# Designing a minibinder against a Streptomyces I36-family protein

The target is a member of peptidase inhibitor family I36 from *Streptomyces*; the sequence shown may be one domain of a longer protein. All structures here are computed, and so are the binding changes, which reflect how a structure prediction model rates each mutant's interface; nothing has been measured.

Target sequence: MAGPATADSSGASAAECPPGGSLCLYEGTDFTGERFTVSSLGPGGVCVSLVDHGWGDRARSAINTHSGHAAMFLNDDCLGGPYQVPGNSSLADFGSFVPKSVWVPAD

The site combines strands and loops. The strand residues are C47, A70, A71, F73, Q84 and W103, largely a greasy, partly aromatic surface. Around them lie the loop residues G44, G45, H69 and the run D77 to P82, which brings a negative charge, a leucine and exposed backbone.

The binder is a 77-residue minibinder that meets this site mostly with its strands.

Starting binder: MLILLKFKGKFYEKSDKDHRSLAVEDEDGNLYFVNYKYDPKTGKYDFVAAWKMSPDGNVSKIKKIYLDFDKKEAIVQ

In silico complex, binder last:
């Protein structure tokens, strides 16, 4: 597991994204399929490699229960320009964007 | 144009033999994602690109950013 962050994978539905500080990534559009959940455990935001967790290029939708914005990146290690997942919001279909890493705030 | 910023500290940094990735937040809630590439000939990390993500969701590319972590300041072009 990453040091200051939790990251896990589950087949849970959109209704199971933990409130109050999680980025939930879903394998299918419209929050369907397997879920991978990211939160910062430390005092600051954190970049999490989806590739290192077997989730590179797999996510197609997301729910962000942080109050702050999260970001997705086409490259590993949060390289390149961010693609925002707004705070307390969701993206039902990433379109052609397939992330290899994410940044989450420390809400 | 040069813009002087204050920021709330370094939220994230990763450096290795290939690259350096930084994320910082300023006092207005803007996030700056800054990328560098390691140059083995000089032993230094050269600026590659940076992006600003505002609290309202806008993302824009920054021409250049200079970070001073001791002073918690940045100069943005």
């Amino acid at each position: 597991m990453a040091g200051p962050a939790t990251a896990d994978s589950s087949g849970a539905s959109a209704a199971e994204c933990p409130p109050g500080g999680s980025l939930c990534l879903y394998e299918g559009t419209d929050f369907t399929g397997e879920r991978f959940t990211v939160s910062s455990l430390g005092p600051g935001g954190v970049c999490v490699s989806l590739v290192d967790h077997g989730w590179g290029d797999r996510a197609r939708s997301a729910i962000n229960t942080h109050s702050g914005h999260a970001a997705m990146f086409l490259n590993d290690d949060c390289l390149g320009g961010p693609y925002q997942v707004p705070g307390n919001s969701s993206l039902a279909d990433f379109g052609s964007f397939v992330p290899k890493s994410v940044w989450v705030p420390a809400d | 144009m040069l813009i002087l910023l204050k920021f709330k500290g370094k939220f994230y940094e990763k450096s290795d033999k290939d690259h350096r990735s930084l994320a910082v937040e300023d006092e207005d809630g803007n996030l700056y994602f800054v990328n560098y590439k390691y140059d083995p000939k000089t032993g230094k990390y050269d600026f590659v690109a940076a992006w600003k993500m505002s609290p309202d969701g806008n993302v824009s590319k920054i021409k250049k950013i200079y970070l001073d972590f001791d002073k918690k300041e940045a100069i943005v072009q």

In the starting model, F33 packs against the target's F73, P82 and W103, and L31 also rests on W103. W51 covers G80, G81 and P82, while M53 reaches A71, P82 and Q84. At the other edge, K14 forms a salt bridge with D77, and H19 and S21 hydrogen-bond around the same loop.

## 1. S54P

S54 sits in the binder loop just after strand 5. In the starting design it makes only marginal contact with the target's H69 and Q84. The edit replaces this small polar residue with proline.

The S54P mutant, built from the starting design, is predicted to be the stronger binder, and becomes the best design so far.

In the new model, the backbone of P54 hydrogen-bonds to Q84, and neighboring M53 now packs on H69. The side-chain hydrogen bond from H19 to D77 disappears. Proline restricts a loop's flexibility, so a better-held loop is a plausible reason for the gain.

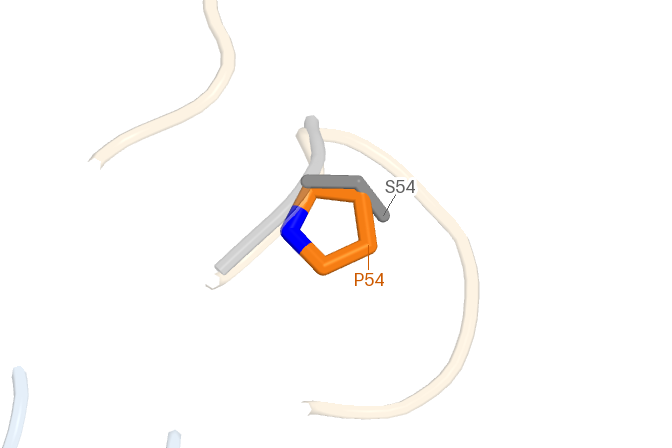
Close-up of S54P, with the old side chain in gray and the new one in orange; no target residue, which would be blue, is close enough to be drawn. Each close-up shows one of several predicted models, with close polar atoms joined by dashes; the text follows the consensus of the predictions, so the two can differ.

## 2. Y12M

Y12 is on strand 2 of the binder. It packed on C47 in the starting model, but in the best design so far it has no steady contact with the target. The edit exchanges its aromatic ring and hydroxyl for methionine's flexible, greasy chain.

Should Y12M be adopted, the target is predicted to be held about equally tightly. The edit is not carried forward.

M12 packs on the target's A2 and G3, and the binder's K8 gains contact with W103, while M53 loses H69. With the tyrosine not engaged in this model, there is probably little for the edit to lose.

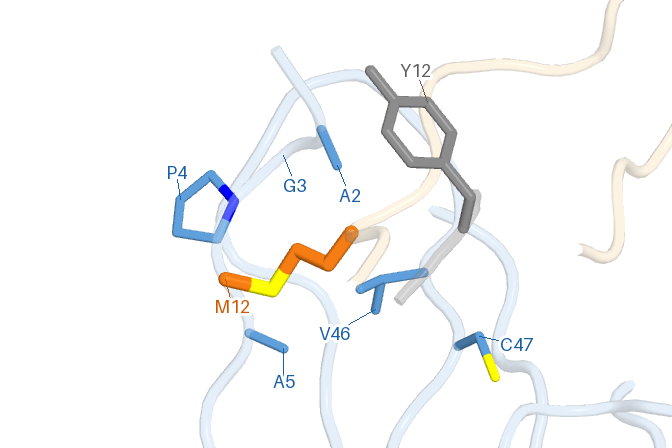
Close-up of Y12M, with the old binder laid onto the new pose and target residues A2, G3, P4, A5, V46 and C47 drawn.

## 3. S21V

S21 is on strand 3 of the binder, facing the target's C78. Its side chain packs there and hydrogen-bonds to the C78 backbone. The edit puts a branched, greasy valine in place of the small hydroxyl-bearing serine.

S21V is predicted to be beneficial for binding the target, relative to the best design so far. It is carried forward alongside S54P.

V21 gives up the side-chain hydrogen bond but packs on both C78 and L79. Elsewhere, Y12 now packs on W103, and the backbone of V59 hydrogen-bonds to Q84. A likely reason for the gain is that valine offers L79 a greasy partner that serine could not.

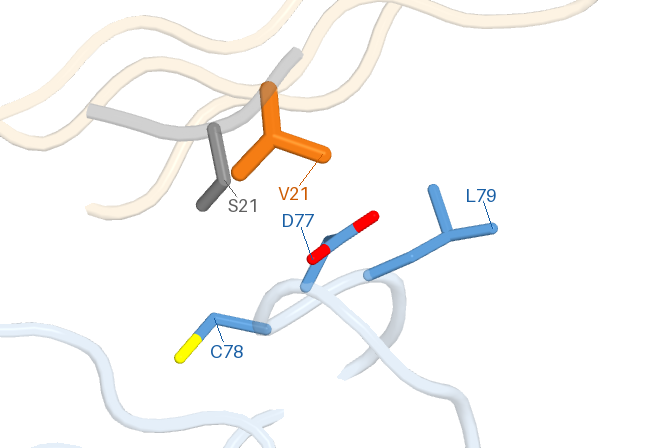
Close-up of S21V, with target residues D77, C78 and L79 drawn.

## 4. Y12M

The same edit is now tried in the background carrying S54P + S21V. Here Y12 is engaged: it packs on the target's C47 and W103, and its side chain hydrogen-bonds to the backbone of D77.

The Y12M mutant is predicted to be a far weaker binder than the best design so far, so Y12 stays.

M12 still packs on C47 and W103, but the hydrogen bond to D77 is gone. V21 loses C78, and the backbone hydrogen bonds from G57 and V59 to Q84 vanish, though P54 regains one. Methionine can supply greasy contact but not tyrosine's hydroxyl or ring, which probably accounts for much of the loss.

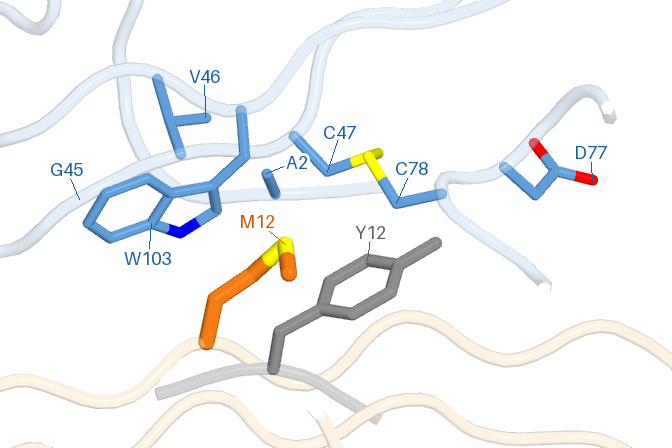
Close-up of Y12M, with target residues A2, G45, V46, C47, D77, C78 and W103 drawn.

## 5. A23V

A23 lies on strand 3 of the binder, further along from V21, and its small side chain packs on the target's W103. The edit enlarges it to valine, keeping it greasy.

Should A23V be adopted, the target is predicted to be held more tightly. The best design so far now carries S54P + S21V + A23V.

V23 packs on W103 just as alanine did, with no other listed contact changing. The larger side chain probably covers more of the tryptophan's broad, greasy surface.

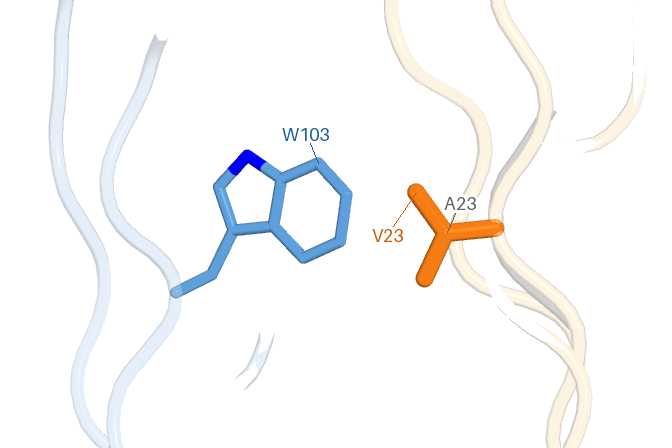
Close-up of A23V, with target residue W103 drawn.

## 6. Y12M

Y12M is tested once more, now with V23 present. Y12 packs on C47 and W103 and holds the D77 backbone through its side-chain hydrogen bond.

Relative to the best design so far, Y12M is predicted to be strongly detrimental to binding the target. Tyrosine is kept.

M12 packs on the target's M1 and C47, losing W103 and the hydrogen bond to D77. The K14 salt bridge with D77 also disappears, as do V21's contact with C78 and G57's backbone hydrogen bond to H69. As before, the likely problem is that methionine cannot replace the tyrosine's mix of aromatic and polar contact.

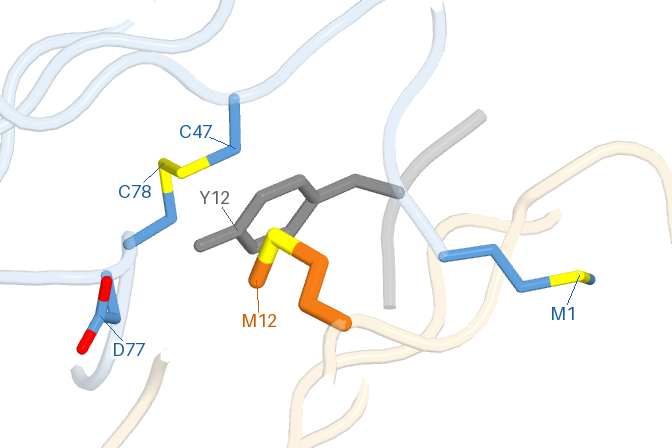
Close-up of Y12M, with the old binder laid onto the new pose and target residues M1, C47, D77 and C78 drawn.

## 7. L5I

L5 is on strand 1 of the binder and has no steady contact with the target. The edit swaps leucine for isoleucine, a side chain of the same size and greasiness but a different branching.

The L5I mutant is predicted to be neither a stronger nor a weaker binder than the best design so far. It is not adopted.

I5 does not touch the target steadily either. V59 now packs on Q84 instead of hydrogen-bonding to it through its backbone. So conservative an edit away from the interface would be expected to matter little.

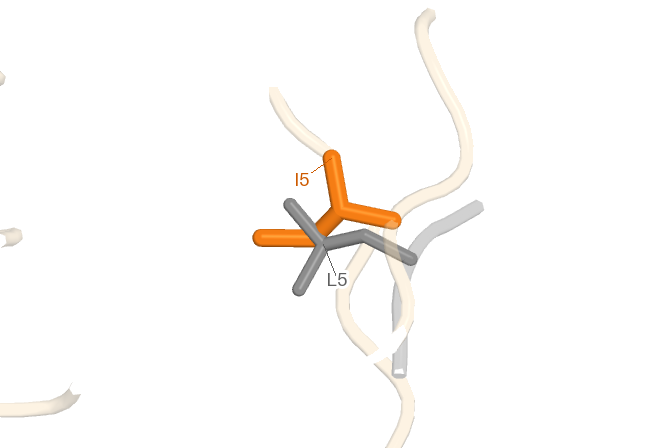
Close-up of L5I; no target residue is close enough to be drawn.

## 8. Y12E

Y12 again packs on C47 and W103 and hydrogen-bonds to the backbone of D77. This edit replaces it with glutamate, which is negatively charged and has no ring.

Should Y12E be adopted, the target is predicted to be held far more weakly. The edit is dropped.

E12 has no steady contact with the target. F11 picks up C47 and the backbone of P54 hydrogen-bonds to H69, but V21 loses C78, N35 loses L79 and G57 loses its backbone hydrogen bond to H69. A charged side chain is a poor match for C47 and W103, and the nearby negative D77 probably makes it worse.

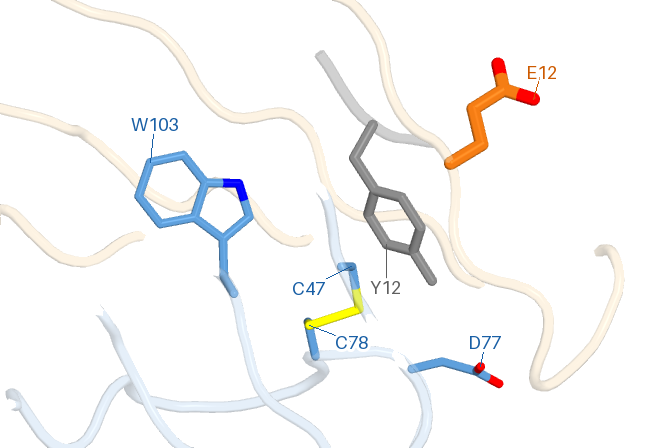
Close-up of Y12E, with target residues C47, D77, C78 and W103 drawn.

## 9. P54V

P54, in the loop after strand 5, makes only slight contact with the target's H69 in the best design so far. The edit puts valine there, greasy like proline but without its ring-locked backbone.

P54V is predicted to be strongly detrimental to binding the target, relative to the best design so far. P54 remains.

The model does not settle on a reliable placement for this mutant, so its contacts cannot be read. Loss of proline's rigidity is a possible cause, consistent with the gain from S54P.

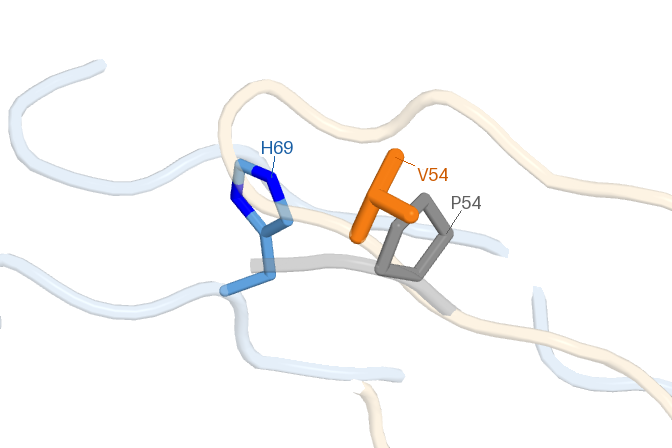
Close-up of P54V, with the mutant laid onto the earlier design's pose and target residue H69 drawn.

## 10. V59H

V59 is in the binder's loop region beyond strand 5. It packs on the target's P82, and its backbone hydrogen-bonds to Q84. The edit brings in histidine, which is larger and polar.

The V59H mutant is predicted to be a far weaker binder than the best design so far, and V59 is retained.

H59 still packs on P82 and adds a side-chain hydrogen bond to that residue's backbone, but the backbone bond to Q84 is lost. M53 gains P82, while Y12 loses W103 and G57 loses H69. The extra hydrogen bond evidently does not compensate in the model; the larger polar ring may simply fit less well beside P82.

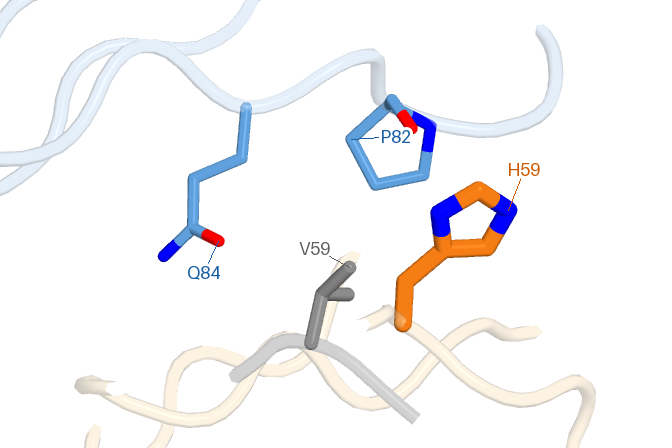
Close-up of V59H, with target residues P82 and Q84 drawn.

## 11. M53S

M53 is on strand 5 of the binder, where its long, greasy side chain packs on the target's H69, A71 and Q84. The edit cuts it back to serine, short and polar.

Should M53S be adopted, the target is predicted to be held far more weakly. Methionine stays.

S53 packs on P82, and its side chain hydrogen-bonds to the backbone of P82 and Q84; its own backbone also bonds to Q84. However, the whole pose shifts: K14 no longer packs on D77, and H19 and V21 both leave L79. Y12 gains V46, L31 gains H69 and F33 gains A71. Serine is probably too small to fill methionine's place.

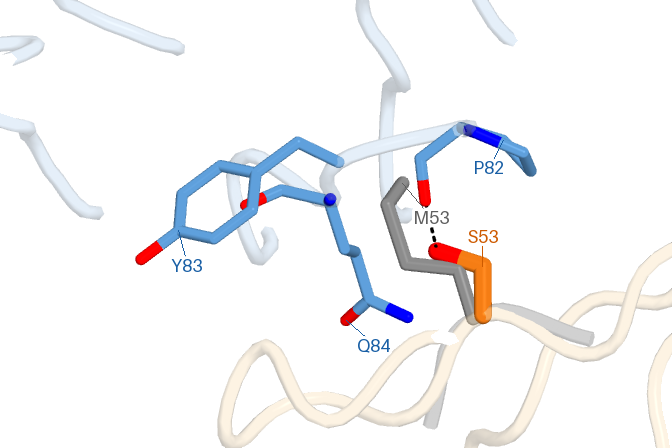
Close-up of M53S, with the old binder laid onto the new pose and target residues P82, Y83 and Q84 drawn.

## 12. L31Q

L31 is on strand 4 of the binder and packs on the target's W103. The edit substitutes glutamine, which is of similar length but polar.

L31Q is predicted to be strongly detrimental to binding the target, relative to the best design so far. It is not kept.

Q31 has only marginal contact with H69, W103 and P105. V21 loses C78, and G57 loses its backbone hydrogen bonds to H69 and Q84, while P54 gains one to H69. A polar amide is likely a poor substitute for leucine against the tryptophan.

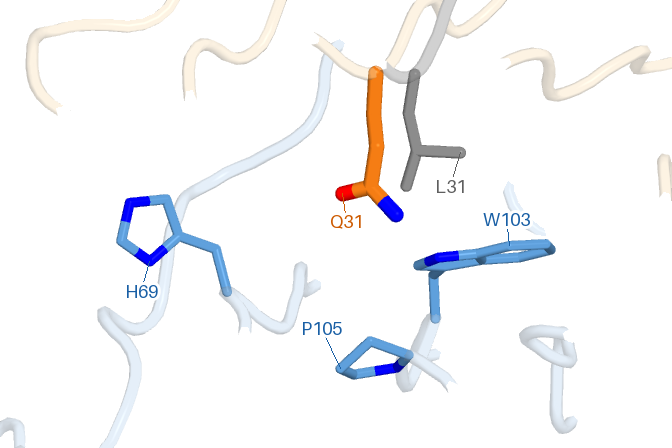
Close-up of L31Q, with target residues H69, W103 and P105 drawn.

## 13. N58K

N58 is in the loop next to V59 and only grazes the target's Q84. The edit replaces it with lysine, longer and positively charged.

The N58K mutant is predicted to bind neither more strongly nor more weakly than the best design so far, which stands unchanged.

K58 also just grazes Q84, and the one other listed change is that Y12 now packs on A2. The added charge finds no clear partner in the model, which fits the flat result.

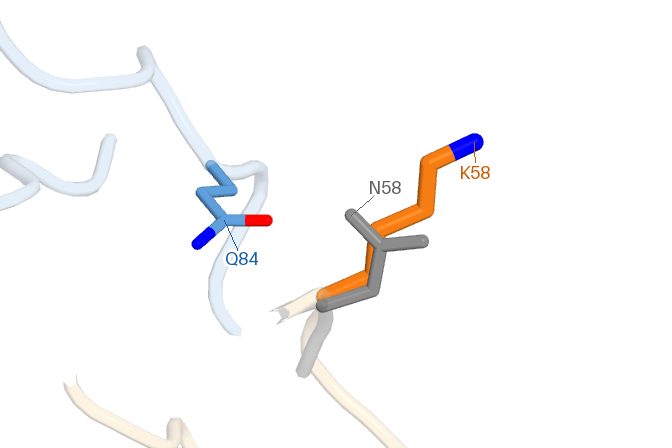
Close-up of N58K, with target residue Q84 drawn.

## 14. L31F

Position 31 is revisited, with L31 packing on W103 as before. This edit keeps the side chain greasy but makes it a bulkier aromatic ring.

Should L31F be adopted, the target is predicted to be held far more weakly. Leucine is retained.

F31 still packs on W103 and Y12 gains A2, but G57 loses its backbone hydrogen bond to H69. These contacts do not fully explain so large a drop; phenylalanine may be too bulky for the space that leucine fills.

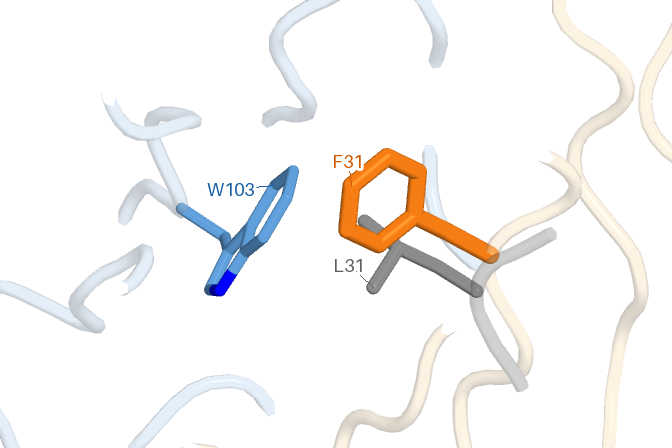
Close-up of L31F, with target residue W103 drawn.

## 15. H19L

H19 is on strand 3 of the binder and packs on the target's L79. The edit substitutes leucine, removing the polar ring and leaving a purely greasy side chain.

H19L is predicted to be strongly detrimental to binding the target, relative to the best design so far. Histidine stays.

L19 packs on L79 too, so the direct contact survives. Around it, V21 loses C78, N35 loses L79 and G57 loses its backbone hydrogen bond to H69, while P54 gains one. Histidine's polarity may suit this edge near D77, but the contacts leave the cause uncertain.

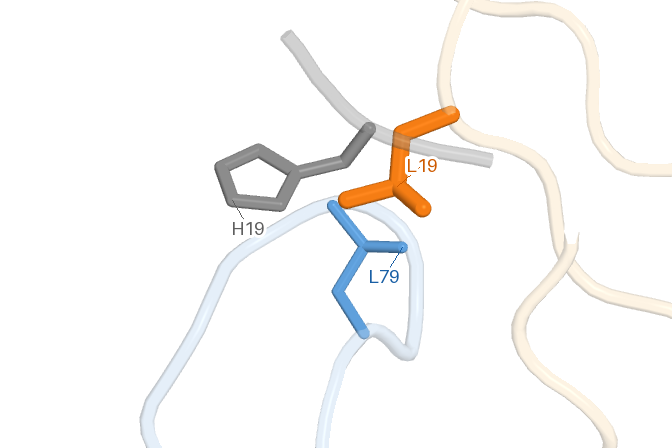
Close-up of H19L, with target residue L79 drawn.

## 16. P55R

P55 follows P54 in the binder loop, and its backbone hydrogen-bonds to the target's H69. The edit replaces it with arginine, long, flexible and positively charged.

The P55R mutant is predicted to be a weaker binder than the best design so far. P55 is kept.

R55 makes the same backbone hydrogen bond to H69, and no other contact change is listed, so the contacts do not explain the loss. A less rigid loop is one possibility.

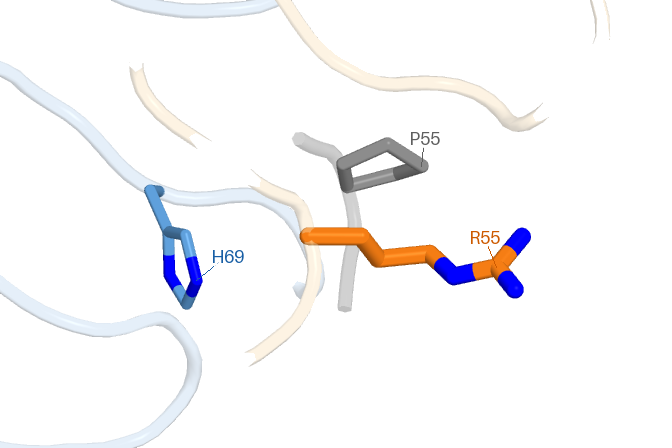
Close-up of P55R, with target residue H69 drawn.

## The final design and what this target wants

The overall best is the mutant carrying S54P + S21V + A23V, predicted to bind far better than the starting design.

Final binder: MLILLKFKGKFYEKSDKDHRVLVVEDEDGNLYFVNYKYDPKTGKYDFVAAWKMPPDGNVSKIKKIYLDFDKKEAIVQ

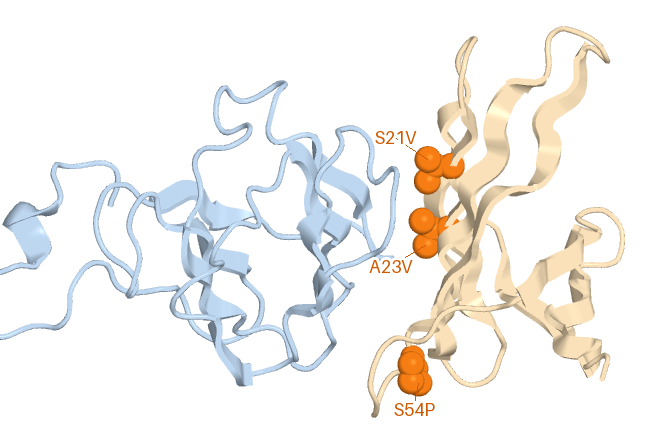
The whole final complex, with the target in pale blue, the binder in pale orange and the side chains that differ from the start as orange spheres.

The predictions favor a greasy, well-fitted surface around the target's W103. Valine at position 23 improves on alanine, and leucine at 31 is preferred to both polar glutamine and bulkier phenylalanine, so greasiness alone is not enough. F33 also packs here, but was never varied.

Position 12 favors tyrosine once it is engaged with C47, W103 and the D77 backbone. Methionine is costly in that setting and glutamate is too, although methionine was neutral when the tyrosine was not engaged. Near L79, valine at 21 is favored over serine, while histidine at 19 is favored over leucine for reasons that remain unclear. K14 offers D77 a matching positive charge, though no edit tested it directly.

Along H69, P82 and Q84, the predictions favor a long, greasy methionine at 53, prolines at 54 and 55, and a compact valine at 59. Serine at 53 and histidine at 59 both form new hydrogen bonds yet are predicted to bind far worse, so an added polar contact should not be bought with lost fit. Positions 5 and 58 tolerated the edits tried there, and offer little obvious leverage.